The target was the protein with UniProt accession Q58428.

Target sequence: SGGKDINYIEVNYEIKKGSLFPPGFVDCNENISYNDEVVLIKDDTFLGIGRALMSGFEMKKAKHGALVNIRNVKS

Starting antibody Fv, with VH and VL each numbered sequentially: VH: QITLKESGPTLVKPTQTLTLTCSFSGFSLTTSGMGVGWIRQPPGKALEWLALIDYKDDKDHTTSLKTRLTISKDTSKNQVVLTMTNMDPVDTATYYCAREYIDYYSGSDYFDYWGQGTTVTVSS VL: ELVLTQPPSVSAAPGQKVTISCSGSGENIENNYVSWYQQLPGTAPKLLIYDNNKRPSGIPDRFSGSKSGTSATLGITGLQTGDEADYYCGTWDSWRSGYVFGGGTELTVL

Here is the predicted structure of the unmutated complex.
């Protein structure tokens, strides 16, 4: 997907519904706000949609706890 | 057998710094998933989590007290030390240390073994 | 700013069943595991339930946990007088990067 100029979150694994935790996180749009809808990508490929549980700035520093509620995964 | 025990002063004057030591046995803070957390409980009130240090030396502190709390470990002695500055009578509580199991990949996070607690009174 | 809300007290007779709720603000509780702790009078807390619904060794199966949406529940069946205690839920708060306990529930067995 070409969604990198919106609320993207880059991950390092094939996701499933549930929680994104810090070890699976690679990078994101720092301007994401709490409760925003986000697009999850890997290697520029769209994987699914989620809801942010913290700001993008804070995601880049986070060590523990769910970062994103992954709500929909592309089949 | 896993045990933890808190030690330190039981009476502290306002403005002083409290230093508490958690001595534990039966596990190591070099083992993946292992952490030690500090929790306090004012008389008749709810549990309040204060701070955590884990096997990676990652530290977290409750936001409201972050500027007053320091946590450190000595893995060779199986000890964790909590320091809390500028004590006030409202900080009177029983202070517990507990083993905190943490799995960063799954999100597991719970306190499976607790010390008996030490009561700290802050009074003039 | 996660708040875990529990009823202040519950009571029931020996042999009966009670449930204790733990409601979280926002979506945090949906995405982070909940644990439950028992604190008998004059003692340190003890882990009863972890990862929403799992029992550590030594906890009888009359203690159970569940989670749905933004609420978690501790269930206790076959109540005994020895169950008289304070019960706390707890979870990690992703927003504040810290652990949070609920306000506690005092269980009286009459």
């Amino acid at each position: 997907s070409g969604g990198k100029d919106i609320n993207y979150i880059e991950v390092n694994y094939e996701i499933k519904k549930g929680s994104l935790f810090p070890p699976g996180f690679v990078d994101c749009n720092e301007n994401i706000s709490y409760n925003d809808e986000v697009v999850l990508i890997k290697d520029d490929t769209f994987l699914g949609i989620g809801r942010a549980l913290m700001s993008g700035f804070e995601m880049k520093k986070a060590k523990h706890g769910a970062l994103v509620n992954i709500r929909n995964v592309k089949s | 057998q896993i045990t933890l025990k808190e030690s330190g002063p039981t009476l502290v004057k306002p403005t002083q710094t409290l230093t508490l030591t958690c001595s534990f046995s039966g596990f190591s803070l070099t083992t993946s998933g292992m952490g030690v957390g500090w929790i306090r409980q004012p008389p008749g009130k709810a549990l309040e989590w204060l701070a955590l240090i884990d096997y990676k030396d990652d530290k977290d502190h409750t936001t409201s007290l972050k500027t007053r709390l320091t946590i450190s470990k000595d893995t060779s002695k199986n000890q964790v030390v909590l320091t809390m500055t500028n004590m006030d009578p409202v900080d009177t509580a029983t202070y517990y240390c507990a083993r905190e199991y943490i799995d960063y990949y799954s999100g597991s996070d719970y306190f499976d073994y607790w010390g008996q607690g030490t009561t700290v009174t802050v009074s003039s | 700013e996660l708040v875990l809300t529990q009823p202040p007290s519950v009571s029931a007779a020996p042999g009966q069943k009670v449930t204790i709720s733990c409601s979280g603000s926002g979506e945090n509780i949906e995405n982070n595991y909940v644990s439950w702790y028992q604190q008998l009078p004059g003692t340190a807390p003890k882990l009863l339930i972890y990862d929403n619904n799992k029992r550590p060794s030594g906890i009888p199966d009359r203690f159970s946990g569940s989670k749905s949406g933004t609420s978690a529940t501790l269930g206790i069946t076959g109540l005994q007088t020895g169950d008289e205690a304070d019960y706390y839920c707890g979870t990690w708060d992703s927003w504040r990067s810290g652990y949070v306990f609920g306000g506690g529930t005092e269980l009286t067995v009459l």

All structures and binding effects described here were computed, and none was measured.

## Candidate 1: VH p.Lys56Val

VH p.Lys56Val left predicted affinity about the same, so the starting design remained the baseline. Neither lysine nor valine at this CDR-H2 position made steady contact with the target. Elsewhere, VH Asp58 gained a salt bridge to target Lys63, while VL Glu27 lost its hydrogen bond to target Asn69.

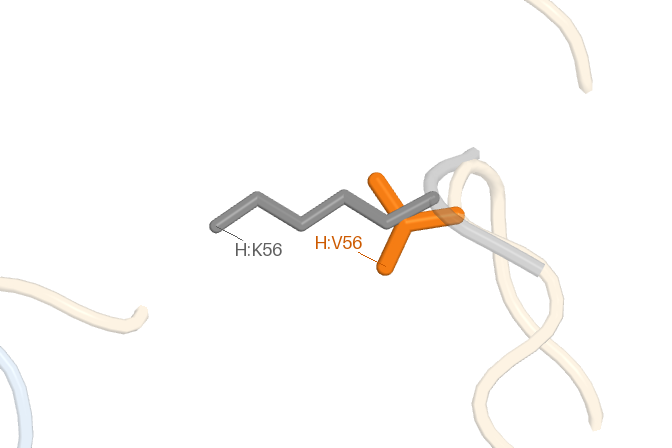
VH p.Lys56Val, with the old side chain gray and the new one orange; target residues, blue in close-ups, were too distant to draw. In every panel, a dashed line is a polar contact in that particular model; a bond that most other predictions lack is treated as absent in the text.

## Candidate 2: VH p.Lys56Ser

VH p.Lys56Ser was predicted to strengthen binding and entered the baseline. Like lysine, serine had no steady target partner. VH Tyr104 gained packing against target Pro23, and VH Asp109 lost packing against target His64. These indirect changes did not clearly explain the advantage.

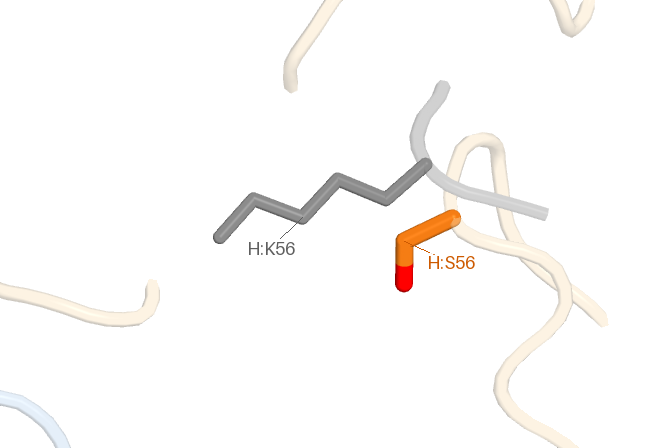
VH p.Lys56Ser, with no target residue near enough to draw.

## Candidate 3: VL p.Glu27Thr

With VL p.Glu27Thr, predicted affinity held roughly level, and the baseline stood. The CDR-L1 glutamate had formed salt bridges with target Arg51 and Arg71 and a hydrogen bond with target Asn69. Threonine instead rested against target Tyr34, and VL Asn31 also lost its hydrogen bond to target Asn69. The salt bridges were apparently replaceable, perhaps because pairing surface charges barely repays the cost of removing their water.

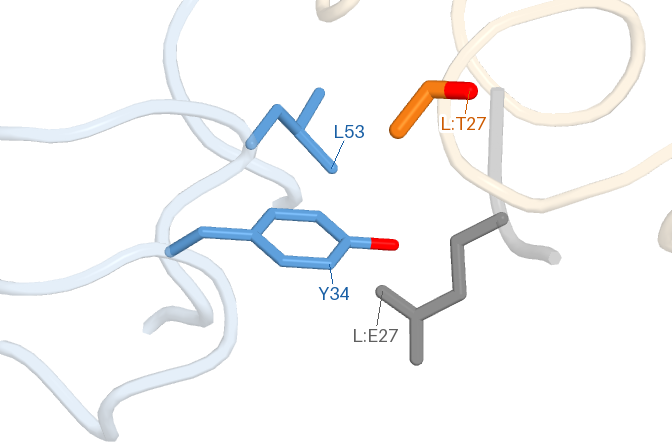
VL p.Glu27Thr beside target Tyr34 and Leu53, with the old binder overlaid on the new pose.

## Candidate 4: VL p.Glu27Tyr

VL p.Glu27Tyr made little difference to predicted binding and was not kept. Tyrosine replaced the salt bridges with hydrogen bonds to target Arg51 and Arg71, and lay against both arginines and target Leu53 and Asn69. VL Asn31 again lost its hydrogen bond to target Asn69. A broader footprint alone brought no advantage.

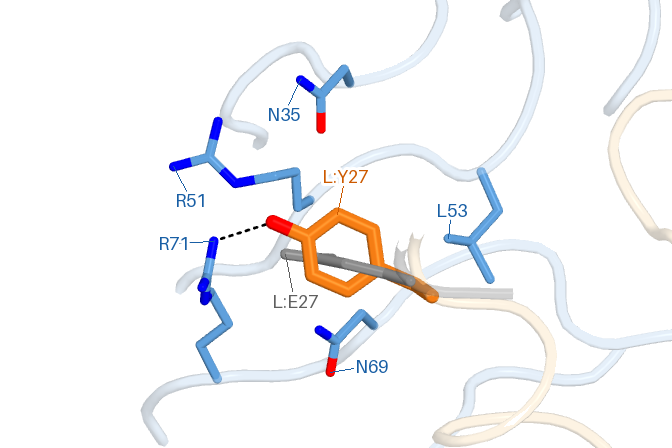
VL p.Glu27Tyr among target Asn35, Arg51, Leu53, Asn69 and Arg71.

## Candidate 5: VH p.Tyr104Gln

Predicted affinity fell with VH p.Tyr104Gln, so tyrosine stayed. Its ring in CDR-H3 had contacted target Pro23, Lys63 and His64. Glutamine kept the proline contact and hydrogen-bonded to the lysine's backbone, but no longer reached the histidine. VL Trp92 also lost contact with target Gly65, and VL Glu27 its hydrogen bond to target Asn69. A broad aromatic face probably suited this patch better than a flexible amide.

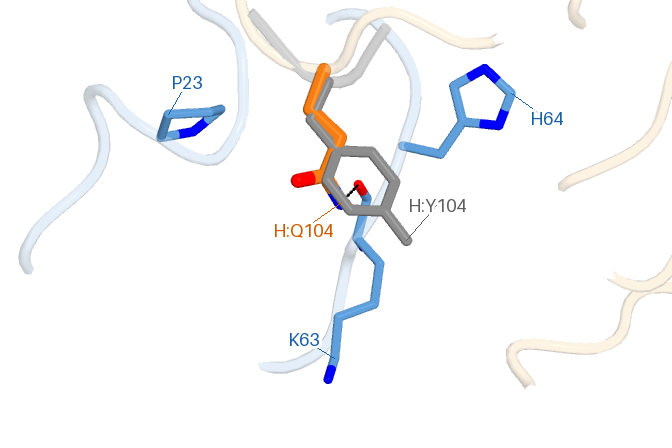
VH p.Tyr104Gln with target Pro23, Lys63 and His64.

## Candidate 6: VL p.Glu27Ser

VL p.Glu27Ser gave a better predicted binder, which became the baseline. Serine surrendered the glutamate's salt bridges and hydrogen bond and only grazed target Tyr34 and Leu53. The hydrogen bond from VL Asn31 to target Asn69 disappeared too. All three replacements suggested that the negative charge was dispensable, but the contacts did not explain why serine came out ahead.

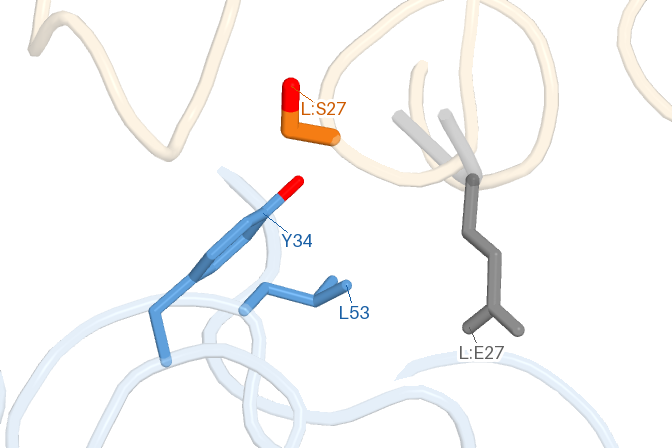
VL p.Glu27Ser near target Tyr34 and Leu53, with the old binder overlaid on the new pose.

## Candidate 7: VL p.Asn32Met + VL p.Ser97Lys

Together, VL p.Asn32Met + VL p.Ser97Lys were predicted to weaken binding greatly, and neither was kept. In CDR-L1, asparagine had hydrogen-bonded to the backbone of target Ala66; nonpolar methionine instead leaned on target His64 and Gly65. VL position 97, in CDR-L3, had no steady partner before or after.

The pose shifted, VL Asn31 lost its hydrogen bonds to target Ser19, and VH Ile102 left target His64. Losing a backbone anchor was a plausible cause, although the paired swaps could not be judged separately.

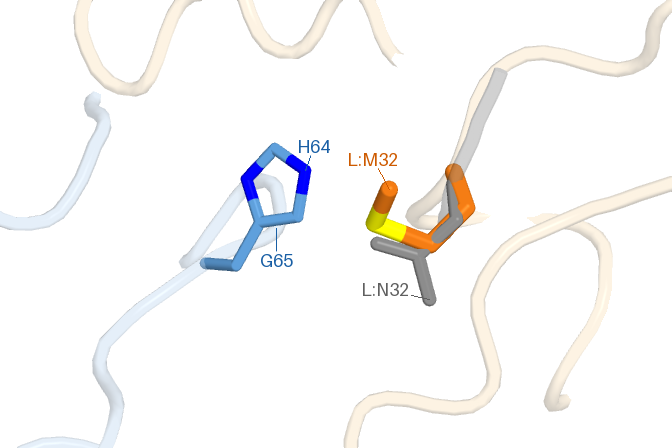
VL p.Asn32Met beside target His64 and Gly65, with the old binder overlaid on the new pose.

## Candidate 8: VL p.Gly26Val

VL p.Gly26Val left predicted binding essentially unchanged and was set aside. Glycine in CDR-L1 had only brushed target Leu53, whereas valine settled against it. That local hydrophobic contact seemed insufficient to matter.

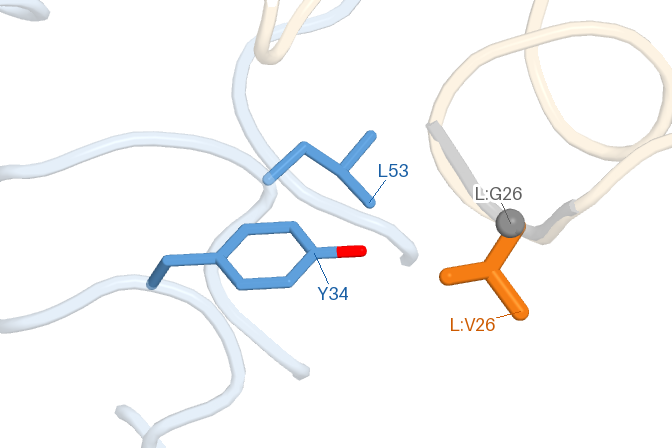
VL p.Gly26Val near target Tyr34 and Leu53.

## Candidate 9: VL p.Gly26Met + VL p.Ser97Arg

Predicted affinity rose with VL p.Gly26Met + VL p.Ser97Arg, and both joined the baseline. Where glycine had hardly reached the target, the long, flexible methionine spread across target Tyr34, Asn35, Arg51, Leu53 and Asn69. Arginine replaced an unengaged serine and formed a salt bridge with target Glu58, though it also approached the positive charge of target Lys61. VL Ser27 and Ser94 gained packing on target Tyr34 and Leu53, respectively. Either swap, or both, could have supplied the benefit.

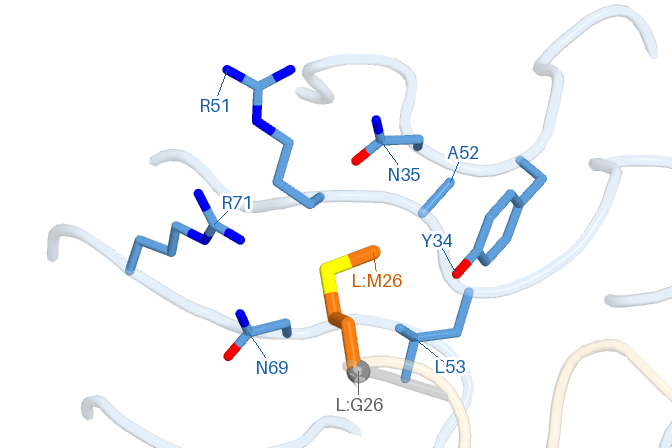
VL p.Gly26Met among target residues including Tyr34, Asn35, Arg51, Leu53 and Asn69.

## Candidate 10: VH p.Tyr105Trp

VH p.Tyr105Trp produced a comparable predicted binder, leaving the baseline in place. The CDR-H3 tyrosine had touched target Pro23, and the larger tryptophan added target Tyr13 and Gly24. VH Leu52 gained contact with target His64, but VL Trp95 lost a backbone-to-backbone hydrogen bond with target Leu53. The gains and loss may have cancelled.

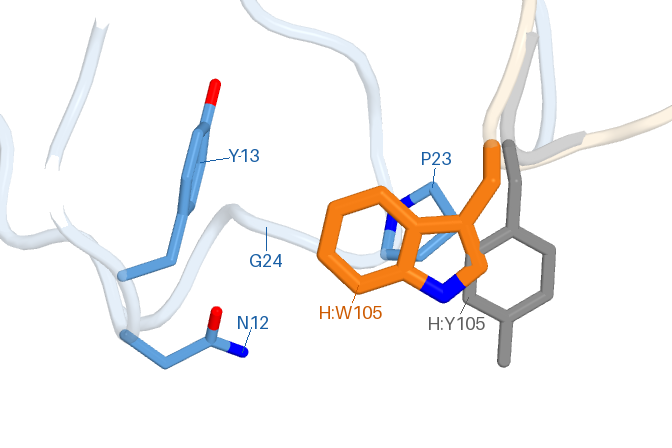
VH p.Tyr105Trp with target Asn12, Tyr13, Pro23 and Gly24.

## Candidate 11: VH p.Asp58Tyr

VH p.Asp58Tyr was predicted to improve binding and was carried forward. Aspartate in CDR-H2 had rested against target Lys63 alone, while tyrosine covered both target Lys63 and His64. VH Asp109 also regained packing on that histidine. Aromatic rings can lie along lysine's hydrocarbon stem and against histidine, and this coverage probably outweighed the contacts with target Leu53 lost by VL Ser94 and Trp95.

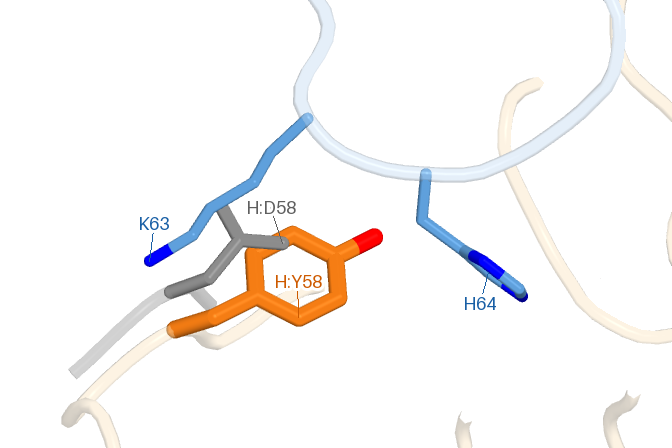
VH p.Asp58Tyr beside target Lys63 and His64.

## Candidate 12: VH p.Ser56Tyr + VL p.Asn32Thr

VH p.Ser56Tyr + VL p.Asn32Thr made a far poorer predicted binder, and both were dropped. By now, VH Ser56 hydrogen-bonded to target Lys63, while VL Asn32 still held the backbone of target Ala66. Neither replacement made steady contact, and VL Arg97 lost its salt bridge to target Glu58. New hydrogen bonds elsewhere apparently did not compensate. Replacing VL Asn32 had again accompanied a large predicted loss, but again a second swap clouded the cause.

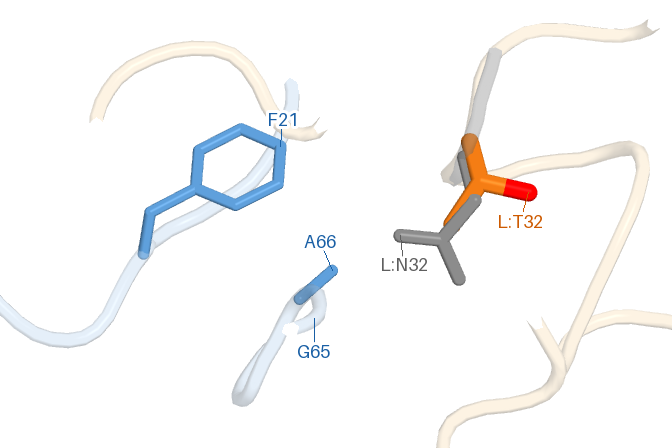
VL p.Asn32Thr near target Phe21, Gly65 and Ala66.

## Candidate 13: VH p.Ser108Gln

Predicted affinity scarcely moved with VH p.Ser108Gln, so serine remained. Both residues at this CDR-H3 position merely skimmed target His64, and VL Met26 lost contact with target Arg51. The longer side chain found no new partner.

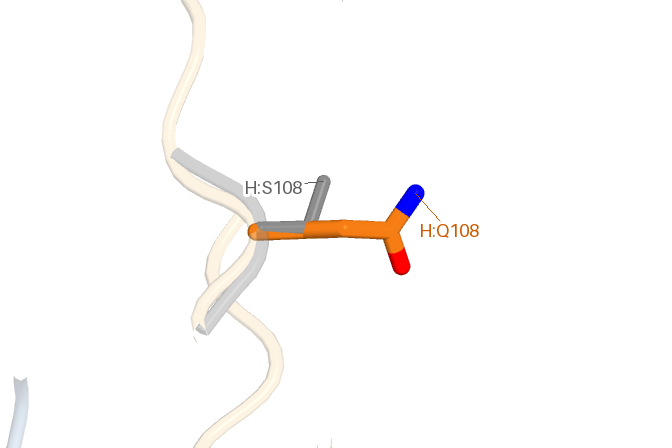
VH p.Ser108Gln, with no target residue close enough to draw.

## Candidate 14: VH p.Ser106Phe

VH p.Ser106Phe was predicted to leave binding much as it was and was not adopted. Despite its aromatic ring, phenylalanine in CDR-H3 made only the same glancing contact with target Phe21 as serine. VH Ser56 lost its hydrogen bond to target Lys63 without evident cost.

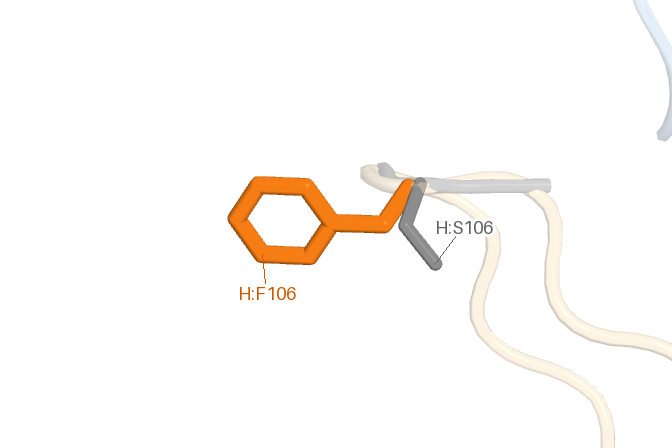
VH p.Ser106Phe, with no target residue within drawing range.

## The resulting design

Candidate 11 was the best overall and a far better predicted binder than the start, with a confidently modelled interface. It carried VH p.Lys56Ser + VH p.Asp58Tyr + VL p.Gly26Met + VL p.Glu27Ser + VL p.Ser97Arg.

Final sequences: VH: QITLKESGPTLVKPTQTLTLTCSFSGFSLTTSGMGVGWIRQPPGKALEWLALIDYSDYKDHTTSLKTRLTISKDTSKNQVVLTMTNMDPVDTATYYCAREYIDYYSGSDYFDYWGQGTTVTVSS VL: ELVLTQPPSVSAAPGQKVTISCSGSMSNIENNYVSWYQQLPGTAPKLLIYDNNKRPSGIPDRFSGSKSGTSATLGITGLQTGDEADYYCGTWDSWRRGYVFGGGTELTVL

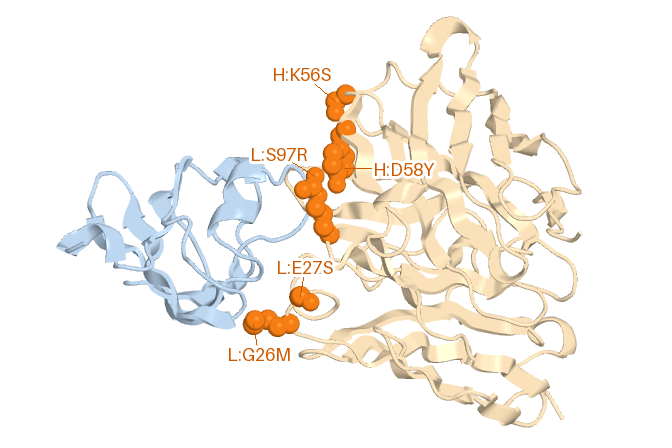
The whole final complex, with the target pale blue, the binder pale orange and side chains differing from the start as orange spheres.

## What the predictions favored

The predictions favored aromatic coverage of target Pro23, Lys63 and His64. Tyrosines at VH 58 and 104 had direct support from single swaps, while VH Ile102, Tyr105 and Asp109 and VL Trp92 completed that patch. Small polar side chains supplied hydrogen bonds: VL Asn31 to target Ser19, and VL Asn32 and Ser94 to the backbone of target Ala66.

Serine was preferred at VH 56 and VL 27, for reasons the contacts left unclear. Methionine at VL 26, over the surface around target Leu53, and arginine at VL 97, facing target Glu58, were favored as a pair.

The predictions argued against trading the VH Tyr104 ring for glutamine and, less conclusively, against replacing VL Asn32. They offered no reward for the larger side chains tried at VL 27 or VH 105, 106 and 108, even where these touched more of the target.